Student: The target is YoeB, a bacterial endoribonuclease best known as the toxin of a toxin-antitoxin pair. What strikes me about the site is one phenylalanine on a target helix, an exposed greasy ring with positively charged residues not far away. Here are the two chains I'm starting from.
Target, YoeB: MKWKILIEDSAEKDLVRFRRRDRKLYTKCFDLIRDIAKDPRTGIGKPERLRYHAAESWSRRVSEEHRLIYWINSAEQTVIVTSCYSHYGEH
Binder, starting design: EEISFSFLFNYFGNNDQDEFFSLFDLIKEIFNSDDEESKEKIAKKMKKPVSKYAGKNSDAFTKAIYFIKAMLEDDKLDIVLRVLLA
How does the binder meet that ring?

Tutor: The ring is the target's F30. The binder, a small helical protein, brings F9 and F24 against it, with M71 also touching. Around this greasy core, binder D18 pairs with target K2, and D25 with R34. N14 and Q17 hydrogen-bond to the backbone of the target strand and loop beside it. One caution: the structures and the effects of every change discussed here are computed from modelled interfaces, not measured in a laboratory.

Student: Would F to K at position 24, on the binder's helix 2, strengthen how the binder grips the target?

Tutor: No, it is predicted to weaken the grip, and by a large margin, so the starting design remains the running best. F24 lies against the target's T27 and F30. The model finds no reliable placement for K24. A likely reason is that a charged chain is a poor substitute for an aromatic ring against F30, with the target's R34 also nearby.

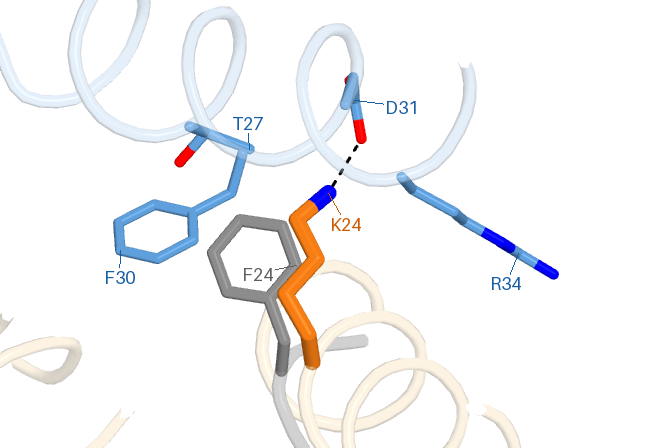
F to K at position 24, with the old side chain in gray, the new one in orange and the target's T27, F30, D31 and R34 in blue. Dashes in these pictures mark polar contacts in a single prediction; the discussion ignores those that don't recur across predictions.

Student: Would you expect A to Y at position 70, on helix 4, to loosen this binder's hold on the target?

Tutor: No, the predicted hold is about unchanged, and the running best stays as it was. A70 uses its backbone, not its side chain, to hydrogen-bond to the target's R19, and Y70 does the same. That probably explains why the swap is tolerated. A few contacts made by binder residues F5, S6 and F9 disappear, with no clear net effect.

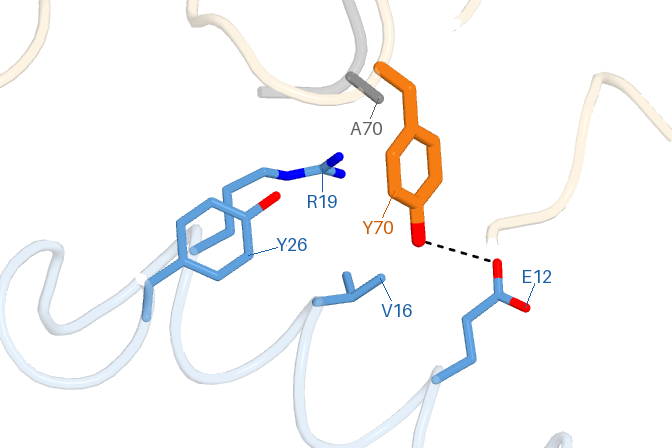
A to Y at position 70, near the target's E12, V16, R19 and Y26.

Student: Where does the N to D variant at position 14, near the end of helix 1, land relative to the running best?

Tutor: Below it, according to the predictions, so N14 is kept. N14 lies against the target's K4 and I5, and its side chain hydrogen-bonds to the backbone of I5. D14 is almost the same size but holds no lasting contact with the target. The amide seems to matter here, and a negative charge near K4 doesn't make up for its loss.

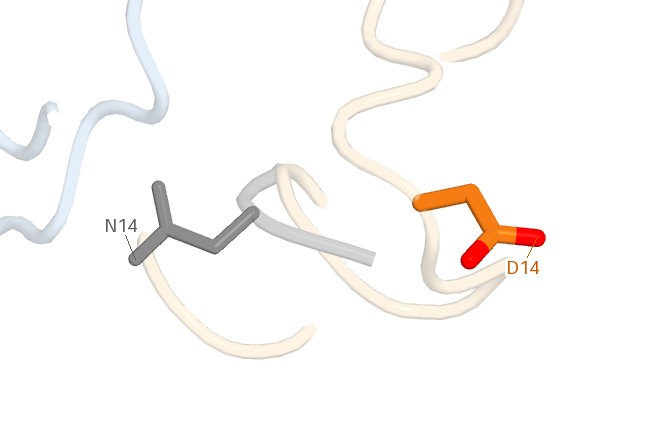
N to D at position 14, with the old binder laid onto the new pose and no target residue close enough to be drawn.

Student: Does N to L at position 14 weaken binding?

Tutor: Yes, the model expects it to, and the starting design is still the running best. L14 loses the contacts with the target's K4 and I5, including the hydrogen bond to the I5 backbone. Leucine is similar in bulk to asparagine but nonpolar, so it cannot replace that bond. Nearby, binder Q17 also loses its contact with the target's K2.

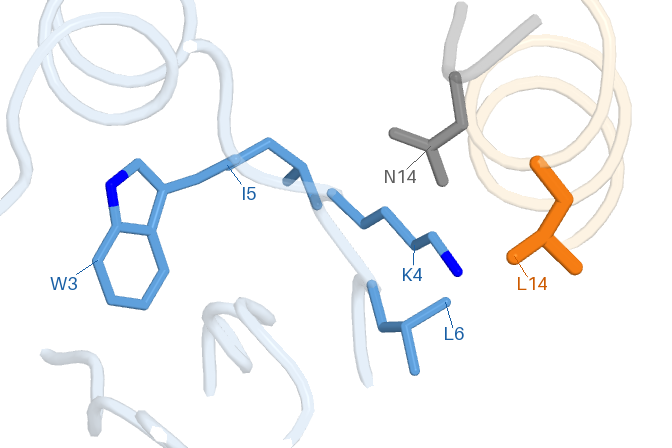
N to L at position 14, beside the target's W3, K4, I5 and L6.

Student: What happens to affinity for the target when S to H at position 4, in the loop before helix 1, is introduced into the binder?

Tutor: Predicted affinity holds roughly steady, and the replacement is not carried forward. S4 hydrogen-bonds to the target's E12. H4 keeps that bond and rests more of its surface on the same residue. The extra contact brings no clear gain, perhaps because the key polar interaction was already in place.

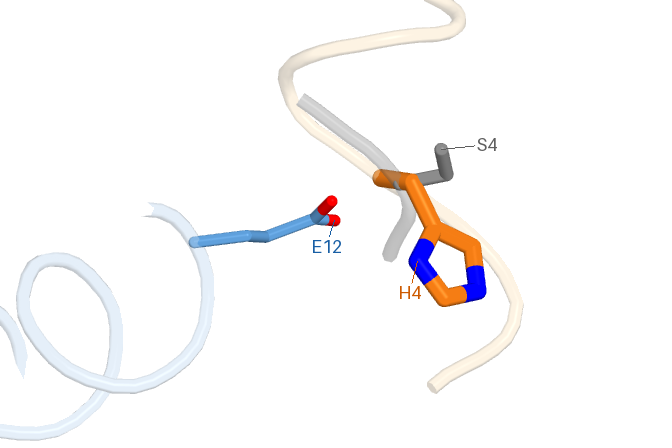
S to H at position 4, facing the target's E12.

Student: Good or bad for binding: S to A at position 6, on helix 1?

Tutor: Neither good nor bad, by the predictions, so S6 stays. S6 touches the target's I7 and hydrogen-bonds to E12 through both its side chain and its backbone. A6 has no hydroxyl; it touches I7 and E12 but makes neither bond. Binder F5 also moves from E12 towards I7. The added greasy contact may offset the lost polar ones, though that is only an inference.

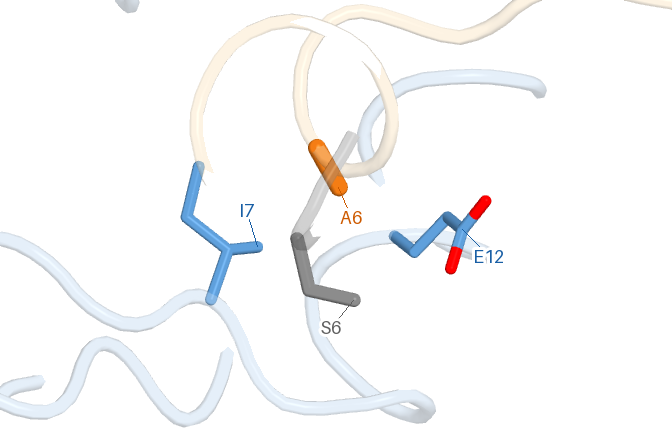
S to A at position 6, next to the target's I7 and E12.

Student: Would E to K at position 73, in the loop after helix 4, strengthen how the binder grips the target?

Tutor: No, predicted binding stays roughly where it was, and E73 is retained. In the running best, E73 only grazes the target's R19 and R23. K73 puts a positive charge near the positive R19, which ought to be unfavorable. With so little contact to begin with, the cost may simply be small.

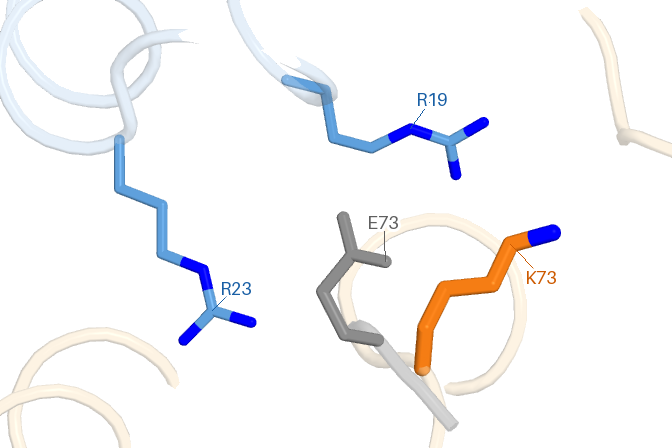
E to K at position 73, near the target's R19 and R23.

Student: Would you expect A to P at position 70 to loosen this binder's hold on the target?

Tutor: No, the hold is again modelled as about the same, and A70 remains. P70 keeps the backbone hydrogen bond to the target's R19, as Y70 did. Elsewhere, binder F5 gains contact with the target's I7 while N14 loses its contact with I5. So far, this position looks insensitive to its side chain.

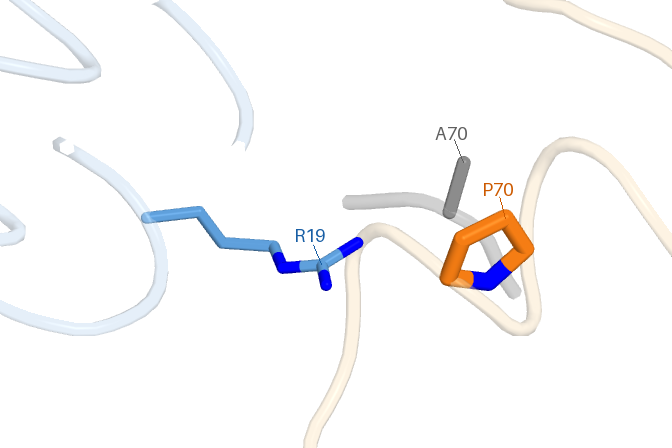
A to P at position 70, beside the target's R19.

Student: Where does the F to L variant at position 9, on helix 1, land relative to the running best?

Tutor: Below it, the model says, so F9 is kept. F9 spans four greasy target residues: I5, I7, F30 and I33. L9 still reaches I5 and I7 but not F30 or I33. Leucine is greasy too, so the likely shortfall is size: it is too small to cover the whole patch. Binder F5 and N14 also lose some contacts.

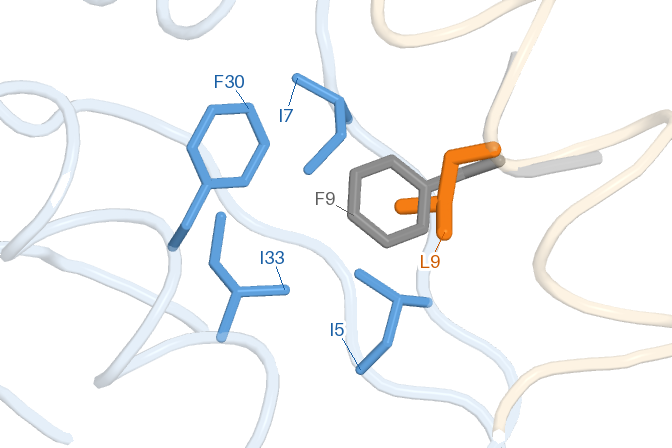
F to L at position 9, among the target's I5, I7, F30 and I33.

Student: Does I to V at position 3, in the loop at the binder's start, weaken binding?

Tutor: No, predicted binding looks unaffected, and I3 stays in the running best. I3 makes only slight contact with the target's E12, and V3 makes no lasting contact at all. The two side chains are both greasy and differ little in size. Little was at stake here.

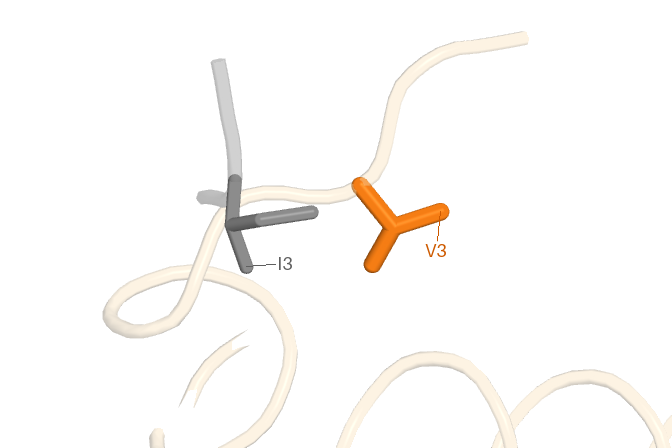
I to V at position 3, with the old binder laid onto the new pose and no target residue close enough to be drawn.

Student: What happens to affinity for the target when A to N at position 70 is introduced into the binder?

Tutor: Affinity is predicted to hold about steady, so A70 stays. This time the backbone hydrogen bond to the target's R19 is gone, and N70 only brushes R19 and Y26. Binder E2 gains a salt bridge with R19, while F5 and F9 give up several contacts. Those shifts may cancel out, but the contacts don't settle it.

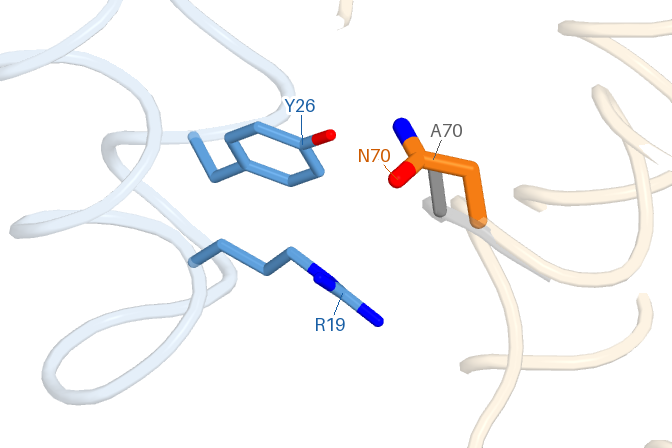
A to N at position 70, near the target's R19 and Y26.

Student: Good or bad for binding: F to R at position 21, on helix 2?

Tutor: Bad, in the model's view, and F21 is retained. F21 lies against the target's I33 and R34. R21 has no dependable position in the model, so its contacts can't be read closely. Still, a positive chain beside the positive R34 is a plausible problem, as is losing a greasy partner for I33.

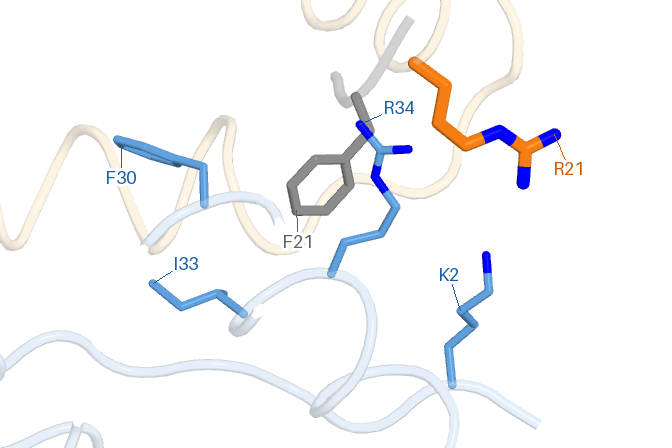
F to R at position 21, with the variant laid onto the earlier design's pose and the target's K2, F30, I33 and R34 drawn.

Student: Would N to Q at position 14 strengthen how the binder grips the target?

Tutor: No, it is predicted to weaken the grip, leaving the starting design as the running best. Q14 carries the same amide as N14 on a longer chain. It still touches the target's K4 but loses I5 and the hydrogen bond to its backbone. So an amide alone is not enough; its reach seems to matter as well.

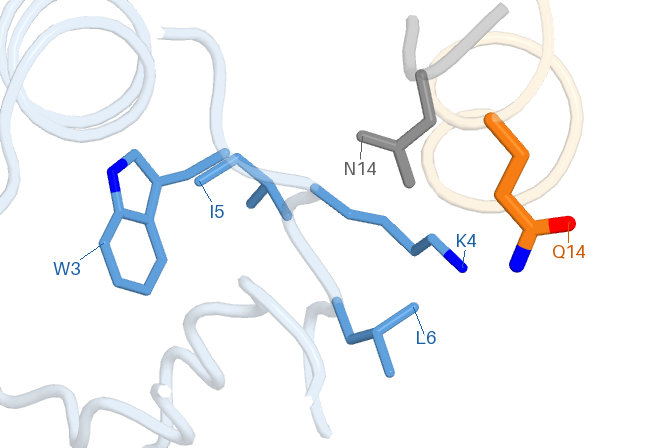
N to Q at position 14, beside the target's W3, K4, I5 and L6.

Student: Would you expect F to M at position 31, towards the end of helix 2, to loosen this binder's hold on the target?

Tutor: No, the model has it tightening the hold, so M31 is carried forward in a new running best. The contacts don't explain why. F31 lies against the target's R23, Y26 and T27, whereas M31 makes only faint contact with T27. Methionine is greasy and flexible, but nothing here shows that this is the cause.

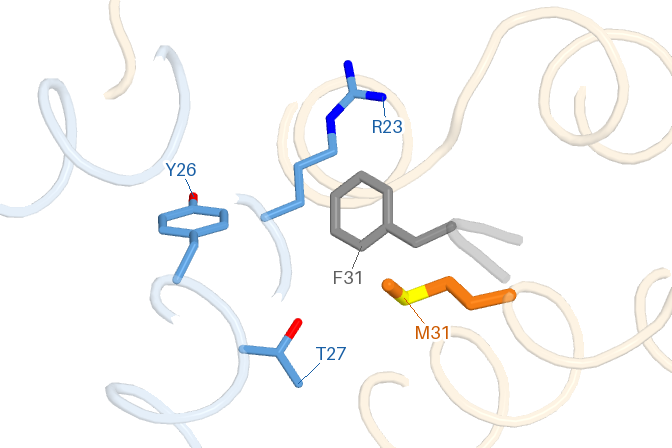
F to M at position 31, near the target's R23, Y26 and T27.

Student: Where does the F to P variant at position 21 land, relative to the running best that now has M31?

Tutor: Far below it, on the predictions, so F21 stays. P21 loses the contacts with the target's I33 and R34. Proline also tends to disrupt a helix, which could disturb the residues around it. S6 and N10 pick up new hydrogen bonds to the target's strand, but S6 loses both of its bonds to E12.

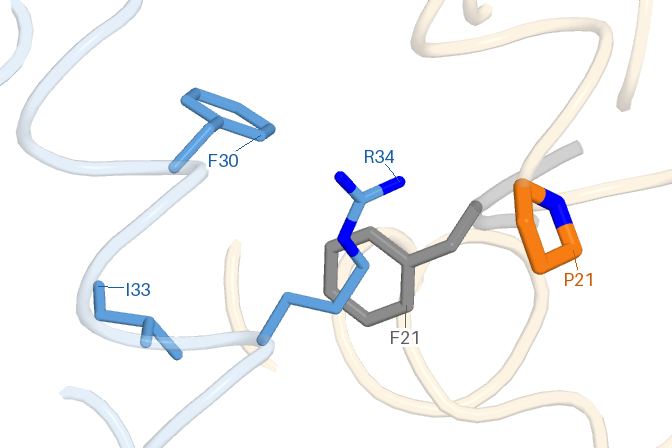
F to P at position 21, facing the target's F30, I33 and R34.

Student: Does F to Y at position 5, on helix 1, weaken binding?

Tutor: No, it is predicted to strengthen it, and by a large margin. Y5 joins M31 in the new running best. F5 already touches the target's E12, L15, Y26 and F30, with a backbone hydrogen bond to E12. Y5 keeps all of that, adds contact with I7, and hydrogen-bonds to Y26 through its side chain. The likely benefit is an aromatic ring kept in place with a polar group added. Binder A70 also gains a backbone hydrogen bond to Y26.

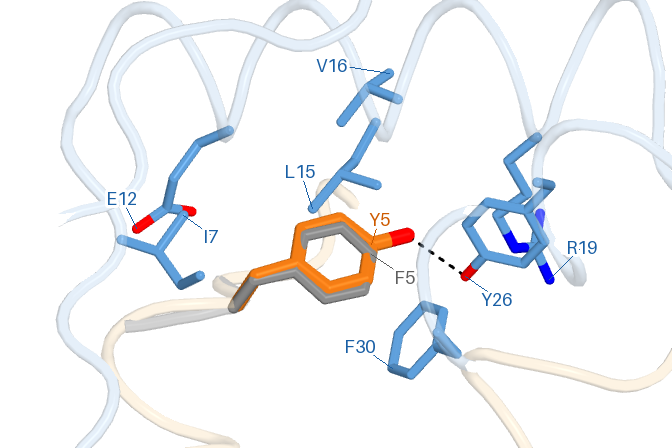
F to Y at position 5, among the target's I7, E12, L15, V16, R19, Y26 and F30.

Student: What happens to affinity for the target when N to T at position 14 is introduced into this Y5 and M31 binder?

Tutor: Affinity is predicted to fall, so N14 is kept once more. T14 holds no lasting contact with the target, and the bond to the I5 backbone goes with N14. Binder Q17 now bonds to that backbone instead, without making up the difference. The whole binder also sits differently on the target, so the loss can't be pinned on one contact. Threonine is polar but shorter, which may be why it falls short.

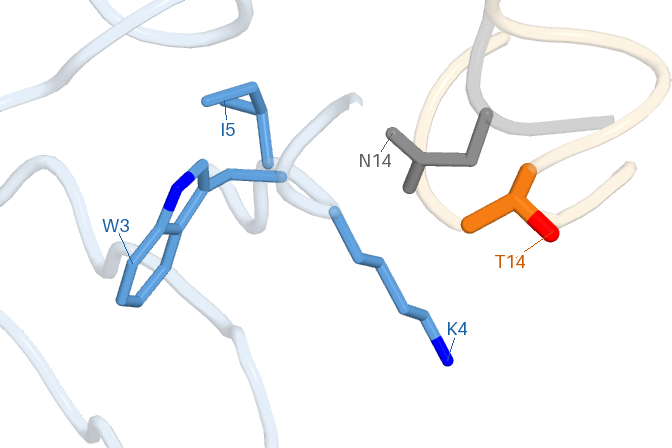
N to T at position 14, near the target's W3, K4 and I5.

Student: Good or bad for binding: F to V at position 24?

Tutor: Bad, the predictions suggest, and F24 stays. In the running best, F24 covers the target's T27, F30, D31 and R34. V24 only skims F30. Valine is greasy but much smaller, so lost coverage is the probable reason. Binder F20 and F21 gain contacts with F30 and I33, yet that doesn't rescue the variant.

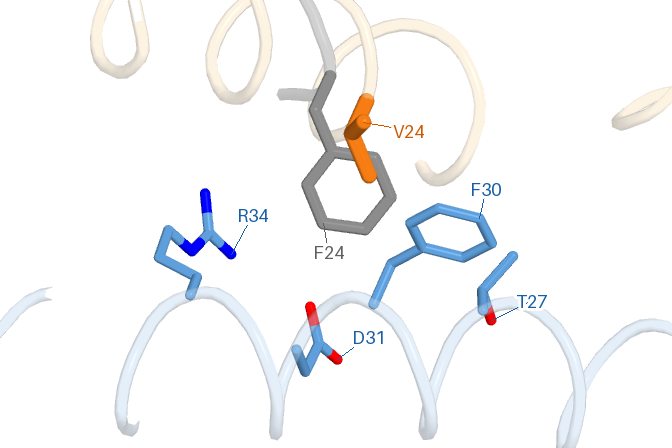
F to V at position 24, beside the target's T27, F30, D31 and R34.

Student: Would N to D at position 15, next door to N14, strengthen how the binder grips the target?

Tutor: Yes, it is predicted to strengthen binding, and D15 is carried forward. Neither N15 nor D15 makes a lasting contact with the target, so the contacts offer no explanation. It is safer to record the gain than to invent a cause.

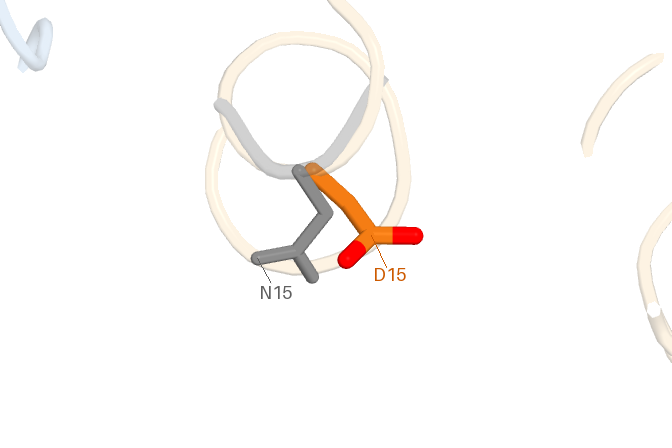
N to D at position 15, with no target residue close enough to be drawn.

Student: So which design finishes as the overall best?

Tutor: The one that combines M31, Y5 and D15, predicted to bind far better than the starting design.
Final binder: EEISYSFLFNYFGNDDQDEFFSLFDLIKEIMNSDDEESKEKIAKKMKKPVSKYAGKNSDAFTKAIYFIKAMLEDDKLDIVLRVLLA

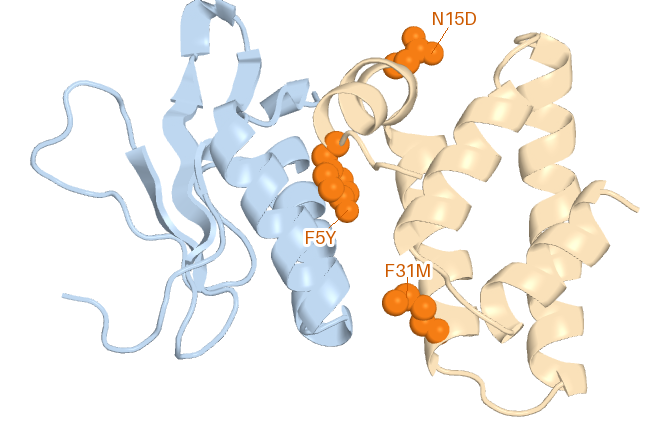
The whole final complex, with the target in pale blue, the binder in pale orange and the side chains that differ from the start as orange spheres.

Student: What, then, does this target want from a binder?

Tutor: Above all, the predictions favor large aromatic side chains over the greasy patch around the target's F30. Keep F at binder positions 9, 21 and 24. Leucine at 9 and valine at 24 are greasy but cover less, while charged replacements at 21 and 24 and proline at 21 also do worse. At position 5, favor tyrosine, whose ring stays against the patch while its side chain bonds to the target's Y26.

Student: And the polar edge?

Tutor: Keep N at position 14. D, L, Q and T all lose its side-chain bond to the I5 backbone, and all are predicted to be weaker, so both the amide and its length seem to count. The final model also pairs binder D18 with target K2, D25 with R34, and E73 with R19 and R23. Acids facing those basic residues make chemical sense, but D18 and D25 were never varied. E73 was tested only in the starting design, where K made little difference.

Student: Where is there freedom?

Tutor: Positions 3, 4 and 6 accept the single replacements tried, with little predicted change. Position 70 accepts Y, P and N, perhaps because A70 works through its backbone. M at 31 and D at 15 are favored too, but for reasons the contacts don't reveal, so treat them as observations, not rules. What to avoid is clearer: shrinking or charging the aromatic core, putting proline at position 21, or trading away N14. Whether any of these designs truly binds YoeB remains unknown.